# Substitutions in a nanobody against the trigger factor FKBP-type domain

The nanobody covered a surface of the FKBP-type PPIase domain of *Trichlorobacter lovleyi* trigger factor where strands bearing aromatic and aliphatic side chains met loops containing prolines and charged residues. All structures were computed, so every binding effect described here is a prediction, not a measurement.

Target: GMVLTVDFSFAVPGYPEEETSGKDASVEVGNGRLLPGLEEGLIGMALGETKDITVTMPDDNPNKELAGKPGVFTVTLKEIKKKELP

Starting nanobody: QVQLVESGGGLVQAGGSLRLSCAASGRTISDLSMGWYRQAPGKQRELVAAISSRGRTYYGDFVKGRFTISRGNAKNTVYLQMNSLSVEDTAVYYCAATEIPIFLLLNLKDGSFDYWGQGTQVTVSS

The predicted pose of the binder on its target:
Amino acid sequence: GMVLTVDFSFAVPGYPEEETSGKDASVEVGNGRLLPGLEEGLIGMALGETKDITVTMPDDNPNKELAGKPGVFTVTLKEIKKKELP
Amino acid sequence: QVQLVESGGGLVQAGGSLRLSCAASGRTISDLSMGWYRQAPGKQRELVAAISSRGRTYYGDFVKGRFTISRGNAKNTVYLQMNSLSVEDTAVYYCAATEIPIFLLLNLKDGSFDYWGQGTQVTVSS
Repeated sequence: GMVLTVDFSFAVPGYPEEETSGKDASVEVGNGRLLPGLEEGLIGMALGETKDITVTMPDDNPNKELAGKPGVFTVTLKEIKKKELP
Repeated sequence: QVQLVESGGGLVQAGGSLRLSCAASGRTISDLSMGWYRQAPGKQRELVAAISSRGRTYYGDFVKGRFTISRGNAKNTVYLQMNSLSVEDTAVYYCAATEIPIFLLLNLKDGSFDYWGQGTQVTVSS
């Protein structure tokens, strides 16, 4: 799998922006741990690209206020790394 | 690579308190999502508490305000303060971490975390 370094934001009225955004966040793709649709949207992005990725928040999402609702992540891809095996 | 070492477990009477510690190395905890999970014999491992790199906390339903997760960034350590303990709280408690922001995770099941400690036993006697 690959590990991506991204900046992301997700606009949600009434929700603290610091909880819905991140800079230089590490995300691993290919292992089914990310929000549905997010991984698919990240695959194929070019370095430096900014892309809007639409997701539907799962019913069991940790942020229960968002469960079942659609949302749009704005993501900037900053780095692509190969995951080092243990 | 992140290494996690739990401490603070032991035997406590019902109604008592314990404070668990999870010392991290290899990465600063300010860059990590951290969690506490527990597993009693014959049961599935379940979320006790999680804390995002930004400090937002999440608790399992059974906690009911009795436990508090916190970060000690200066000591690179995550804590679990457990109050009002009952025999149902008897379990091995595990510290867990991932580099992935909690907001991007599908859920807080144990498969969402990459790094795990070896666990510390908590035994609550009546």

Numbering is sequential along each chain. Substitutions were always in the binder, and each mutant was built on and compared with the running best.

## L104→W, N107→V and K109→S

In CDR3, L104 rested against target F8, L38 and F73, while N107 and K109 grazed target D60. With these substitutions introduced, predicted affinity fell sharply. No reliable binding arrangement emerged. Tryptophan may have overfilled the hydrophobic pocket, although its effect was not isolated.

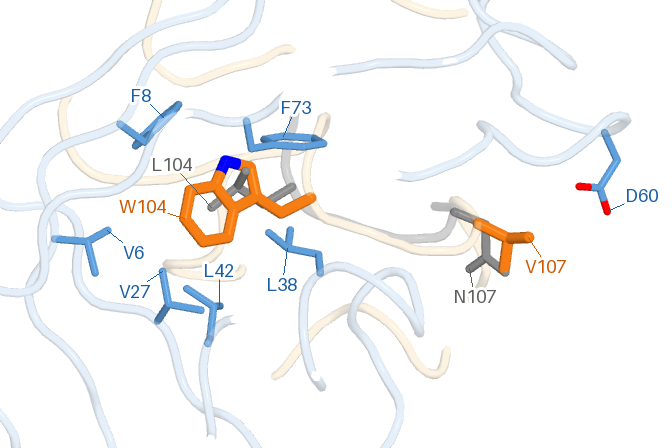
L104→W and N107→V (old side chains gray, new orange) with target F8, L38, D60 and F73 (blue). Here and below, any dashes link polar atoms that lie close in one sampled model; the text follows the consensus of the predictions, so the two can differ.

## I100→Q, N107→H and S112→W

I100 contacted target L34, N107 skimmed target D60 and P62, and the S112 backbone hydrogen-bonded to target R33. In predicted binding, this mutant greatly underperformed the running best. W112 added packing against target G32 and R33, but Q100 lost L34, perhaps sacrificing a useful hydrophobic contact.

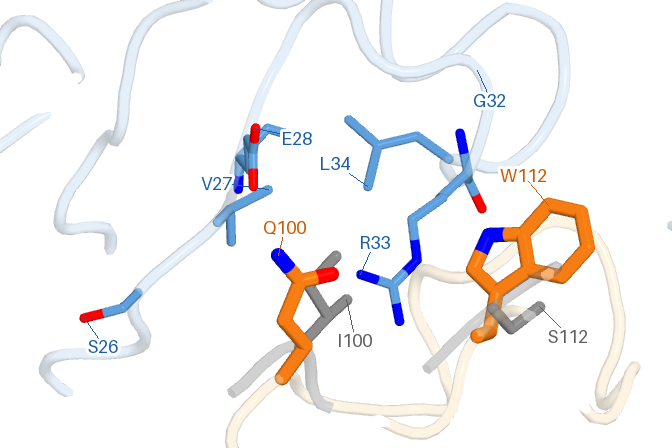
I100→Q and S112→W with target G32, R33 and L34.

## R54→K and L104→M

R54 in CDR2 lay loosely near target E18 and S21, while L104 occupied the hydrophobic pocket. Together, these substitutions strengthened modeled binding and were carried forward. K54 remained peripheral, whereas M104 kept leucine's packing and backbone hydrogen bond to target L35 and also reached target V27. Flexible methionine plausibly fitted the pocket better, though lysine may have contributed.

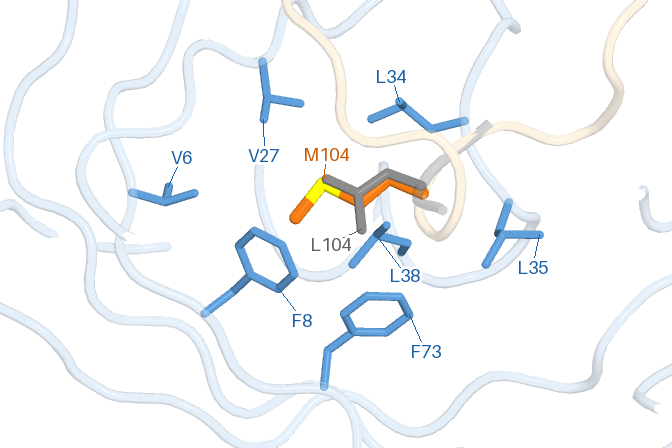
L104→M with target F8, V27, L38 and F73.

## G111→S

G111 in CDR3 only brushed target R33. The model suggested that G111→S left affinity about where it was, and the running best stood. Serine remained equally marginal, apparently finding no target partner for its hydroxyl.

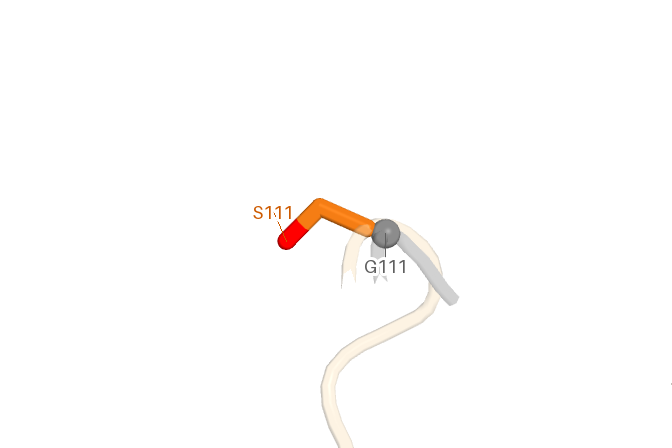
G111→S, with no target residue near enough to draw.

## F103→I, G111→S and S112→A

F103 lay against target F10, Y15, T20 and N63, while G111 and S112 bordered target R33. The combination was predicted to render the binder more potent and became the running best. I103 contacted target F8, F10, T20 and F73, suggesting that a smaller, branched side chain nestled better among the aromatic rings. A112 preserved the backbone bond to R33, and binder R56 gained a salt bridge to target E18 while losing its bonds to Y15 and N63. The individual contributions were unresolved.

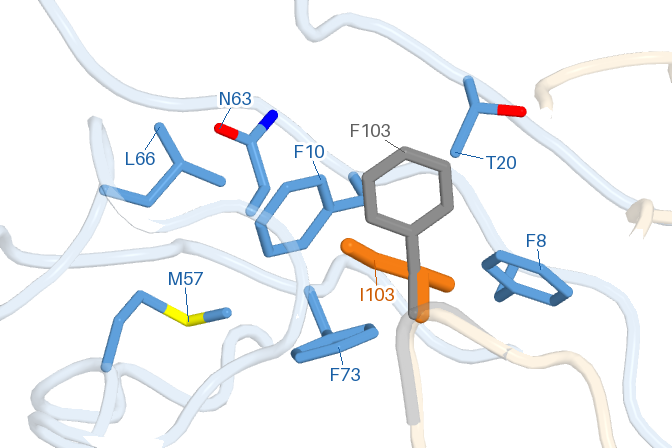
F103→I with target F8, F10, T20 and F73.

## K54→R, I103→F and M104→L

K54 grazed target T20 and S21, while I103 and M104 shared target F8 and F73. These reversions appeared to impair predicted binding. F103 lost F8, and L104 lost target V27, consistent with poorer filling of the hydrophobic patch.

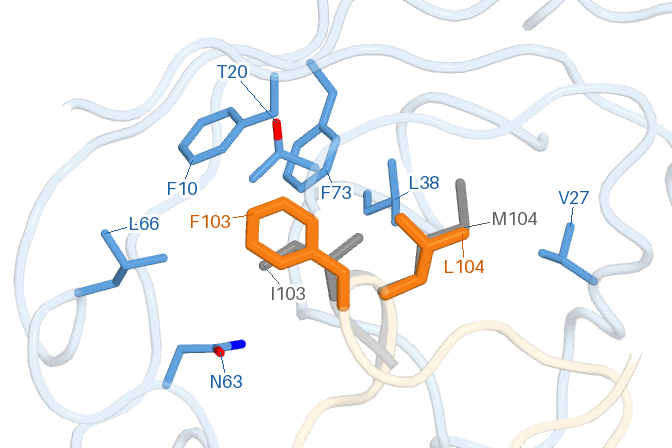
M104→L and I103→F with target F10, V27, L38 and F73.

## E99→D and I103→F

E99 in CDR3 leaned on target S26, and I103 sat among the target's phenylalanines. With both substitutions introduced, computed affinity fell. D99 retained S26, but F103 missed target F8 and F73, and binder R56 lost its bridge to target E18. This again implicated phenylalanine, without excluding a cost from aspartate.

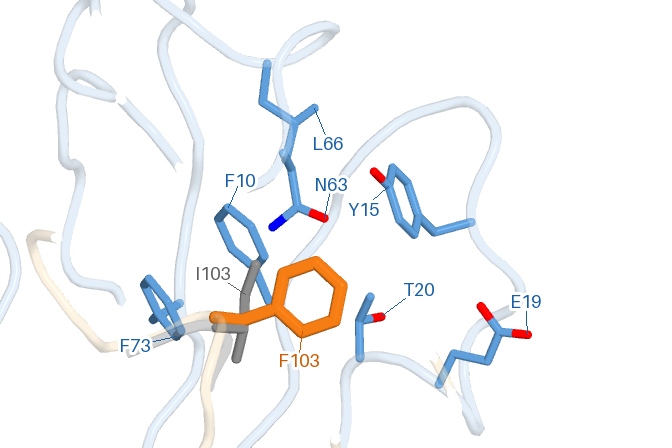
I103→F with target F10, Y15, T20 and F73.

## K54→Q

K54 made only glancing contact with target T20 and S21. The mutant's predicted binding paralleled that of the running best, which was retained. Q54 hydrogen-bonded to the S21 backbone, but such a peripheral bond may merely have replaced one with water.

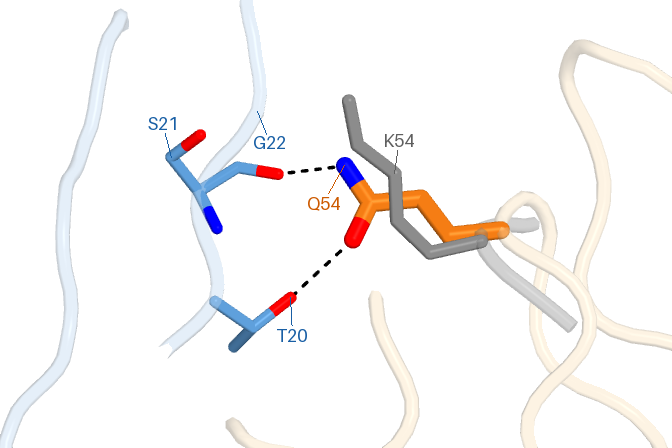
K54→Q with target T20, S21 and G22.

## L106→R

L106 in CDR3 rested on target P36 and P58 and shared a backbone hydrogen bond with target R33. This single substitution strengthened predicted binding and was carried forward. R106 kept those contacts, adding a salt bridge to target D60 and a backbone bond to target N61. Its neighbors L105 and N107 also gained contacts with that loop. Arginine probably suited the site because its aliphatic stem replaced leucine against the prolines while its charged tip reached the aspartate.

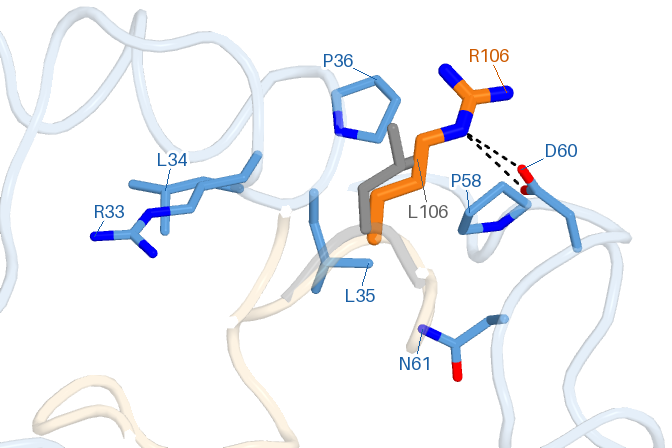
L106→R with target P36, P58, D60 and N61.

## Y58→I, I100→K and D114→Y

Y58 in CDR2 touched target P62, I100 lay against target R33 and L34, and D114 formed a salt bridge with R33. These substitutions were predicted to render the binder far less potent. I58 kept P62, but Y114 lost the bridge and K100 placed a positive charge beside R33. Exchanging attraction for repulsion offered a likely explanation.

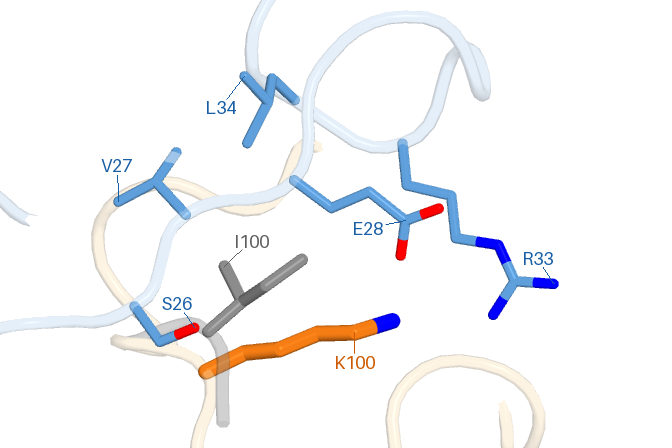
I100→K with target E28, R33 and L34.

## L105→Y

L105 packed against target R33, and its backbone bonded to target N61. L105→Y appeared to impair modeled binding severely. Y105 kept both contacts and added target L34, but binder E99, I100 and I103 lost target S26, L34 and F73, respectively. The larger ring may have displaced the surrounding CDR3.

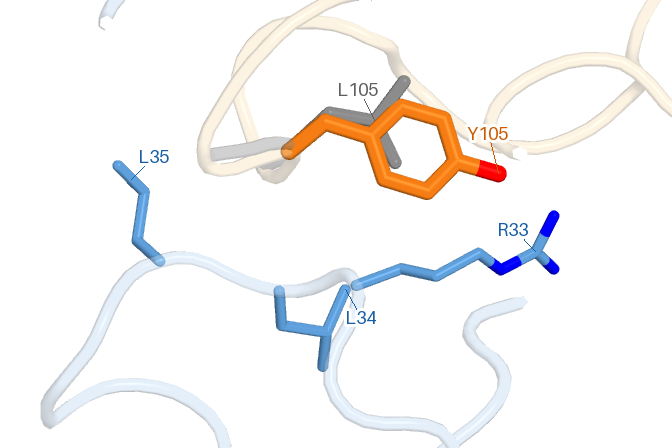
L105→Y with target R33, L34 and L35.

## Y58→L and I100→Q

Y58 met target P62, while I100 covered target R33 and L34. The model suggested that this pair left affinity lower than before. L58 contacted P62 and target N63, whereas Q100 shifted to target E28 and hydrogen-bonded to its backbone. That bond probably did not repay the lost nonpolar packing.

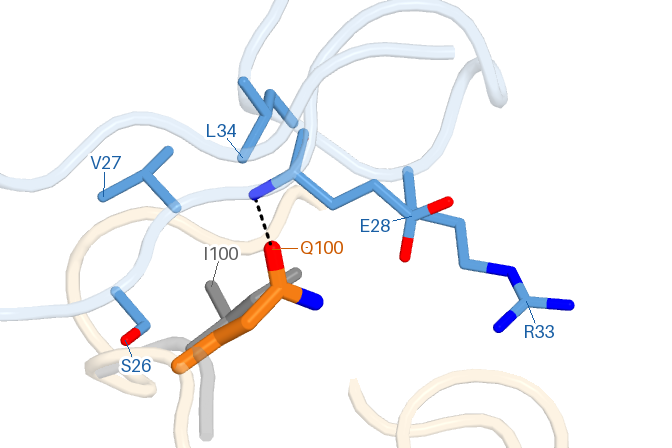
I100→Q with target E28, R33 and L34.

## L105→W and N107→H

L105 adjoined target R33, and N107 now hydrogen-bonded to target D60. With these substitutions introduced, predicted affinity fell steeply. Both new residues made only faint contacts, and binder I100 again lost target L34. Aromatic bulk at 105 and the missing hydrogen bond may both have mattered.

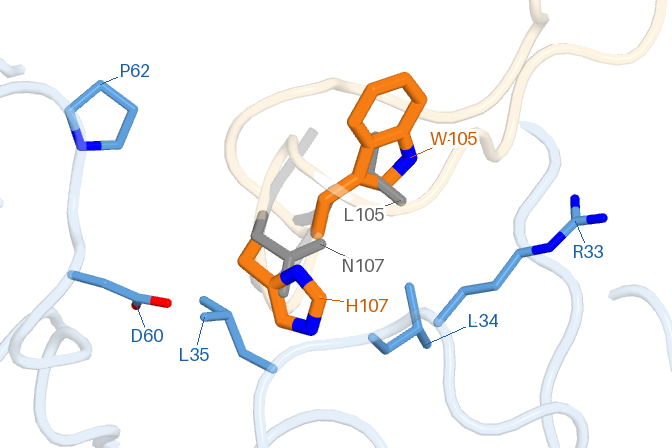
L105→W and N107→H with target R33, L34 and D60.

## I103→M, R106→N and F113→R

I103 occupied the aromatic patch, R106 bridged to target D60, and F113 skimmed target R33. The mutant's computed binding fell far short of the running best. M103 kept isoleucine's partners and R113 stayed marginal, but N106 lost D60 and target P36 and P58. The short, neutral asparagine was therefore the likeliest cause.

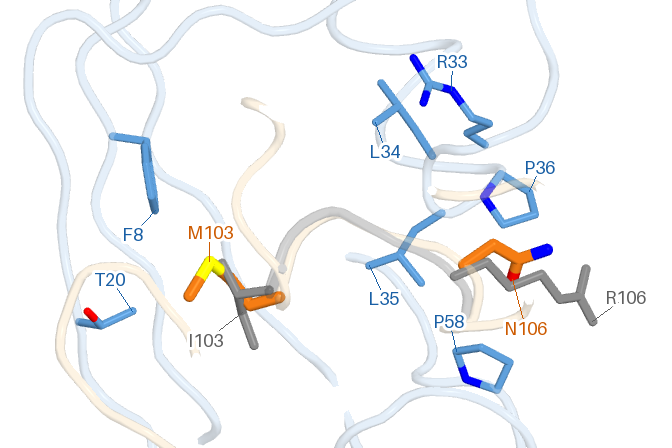
R106→N and I103→M with target F8, T20, P36 and P58.

## E99→T and F113→W

E99 contacted target S26, while F113 scarcely reached target R33. The pair left predicted binding essentially as it was and was not adopted. T99 kept the packing and added a hydrogen bond to the S26 backbone, while W113 remained peripheral. Both positions seemed to tolerate some variation.

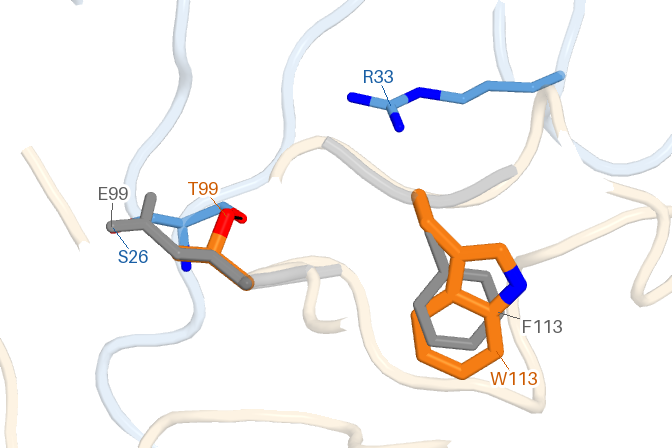
E99→T and F113→W with target S26 and R33.

## I100→K, P101→I and I103→M

I100 touched target R33 and L34, P101 touched target F8 and A25, and I103 also met F8. The model placed this mutant's affinity far lower than before. I101 retained proline's partners, but K100 found no stable contact and M103 lost F8. Reduced packing, perhaps compounded by losing proline's rigidity, may have loosened the loop.

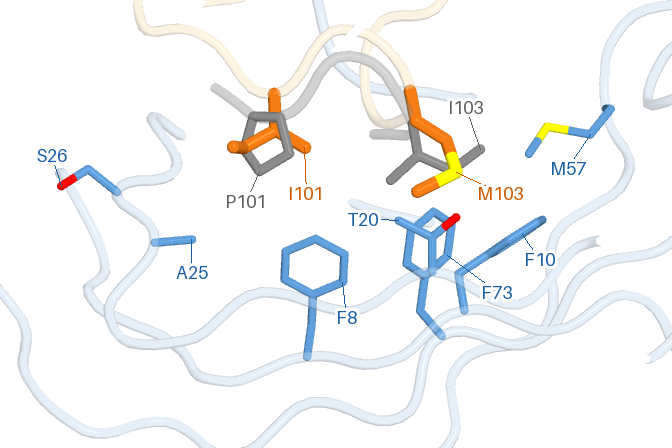
I103→M and P101→I with target F8, F10, A25 and F73.

## I100→T and D114→Y

I100 and D114 engaged target R33 through packing and charge, respectively. Their replacement was predicted to render the binder less potent. T100 only grazed target L34 and the nearby strand, while Y114 traded the salt bridge for packing against target K83. A looser hold on the R33 loop was the probable cost.

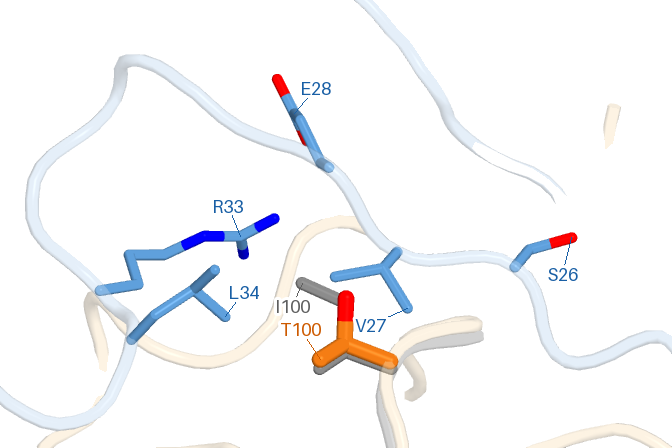
I100→T with target E28, R33 and L34.

## The final design and the target's preferences

The best design overall was the L106→R mutant, which also carried R54→K, F103→I, L104→M, G111→S and S112→A. Its predicted binding far exceeded that of the starting nanobody, and its interface was modeled with confidence.

Final nanobody: QVQLVESGGGLVQAGGSLRLSCAASGRTISDLSMGWYRQAPGKQRELVAAISSKGRTYYGDFVKGRFTISRGNAKNTVYLQMNSLSVEDTAVYYCAATEIPIIMLRNLKDSAFDYWGQGTQVTVSS

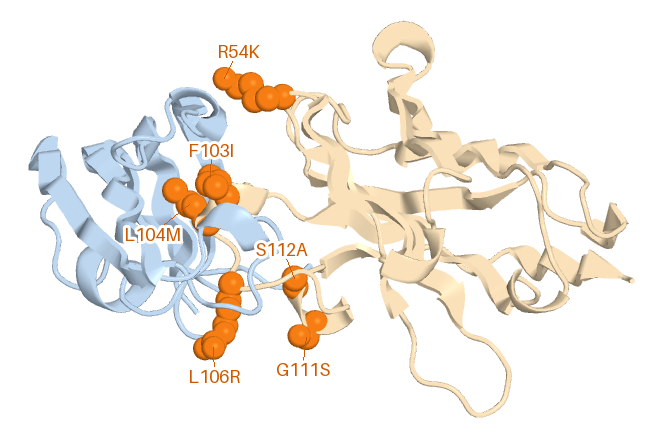
The final complex, with the target pale blue, the binder pale orange and substituted side chains as orange spheres.

The predictions favored an interface carried by CDR3. Nonaromatic, hydrophobic I103 and M104, beside P101, filled the patch around target F8 and F73, while backbone bonds from 104 and 106 held target L35 and R33. The only gain isolated to one substitution came from arginine at 106, which combined packing with charge complementarity to target D60. The predictions also favored keeping hydrophobic I100 and acidic D114 near target R33, and polar N107 beside D60, although none was tested alone.

Binder positions 54, 99, 111 and 113 appeared more permissive. The models disfavored aromatic bulk at 105 and, in combined substitutions, phenylalanine at 103, tryptophan at 104, polar or positive residues at 100, and a short, neutral side chain at 106.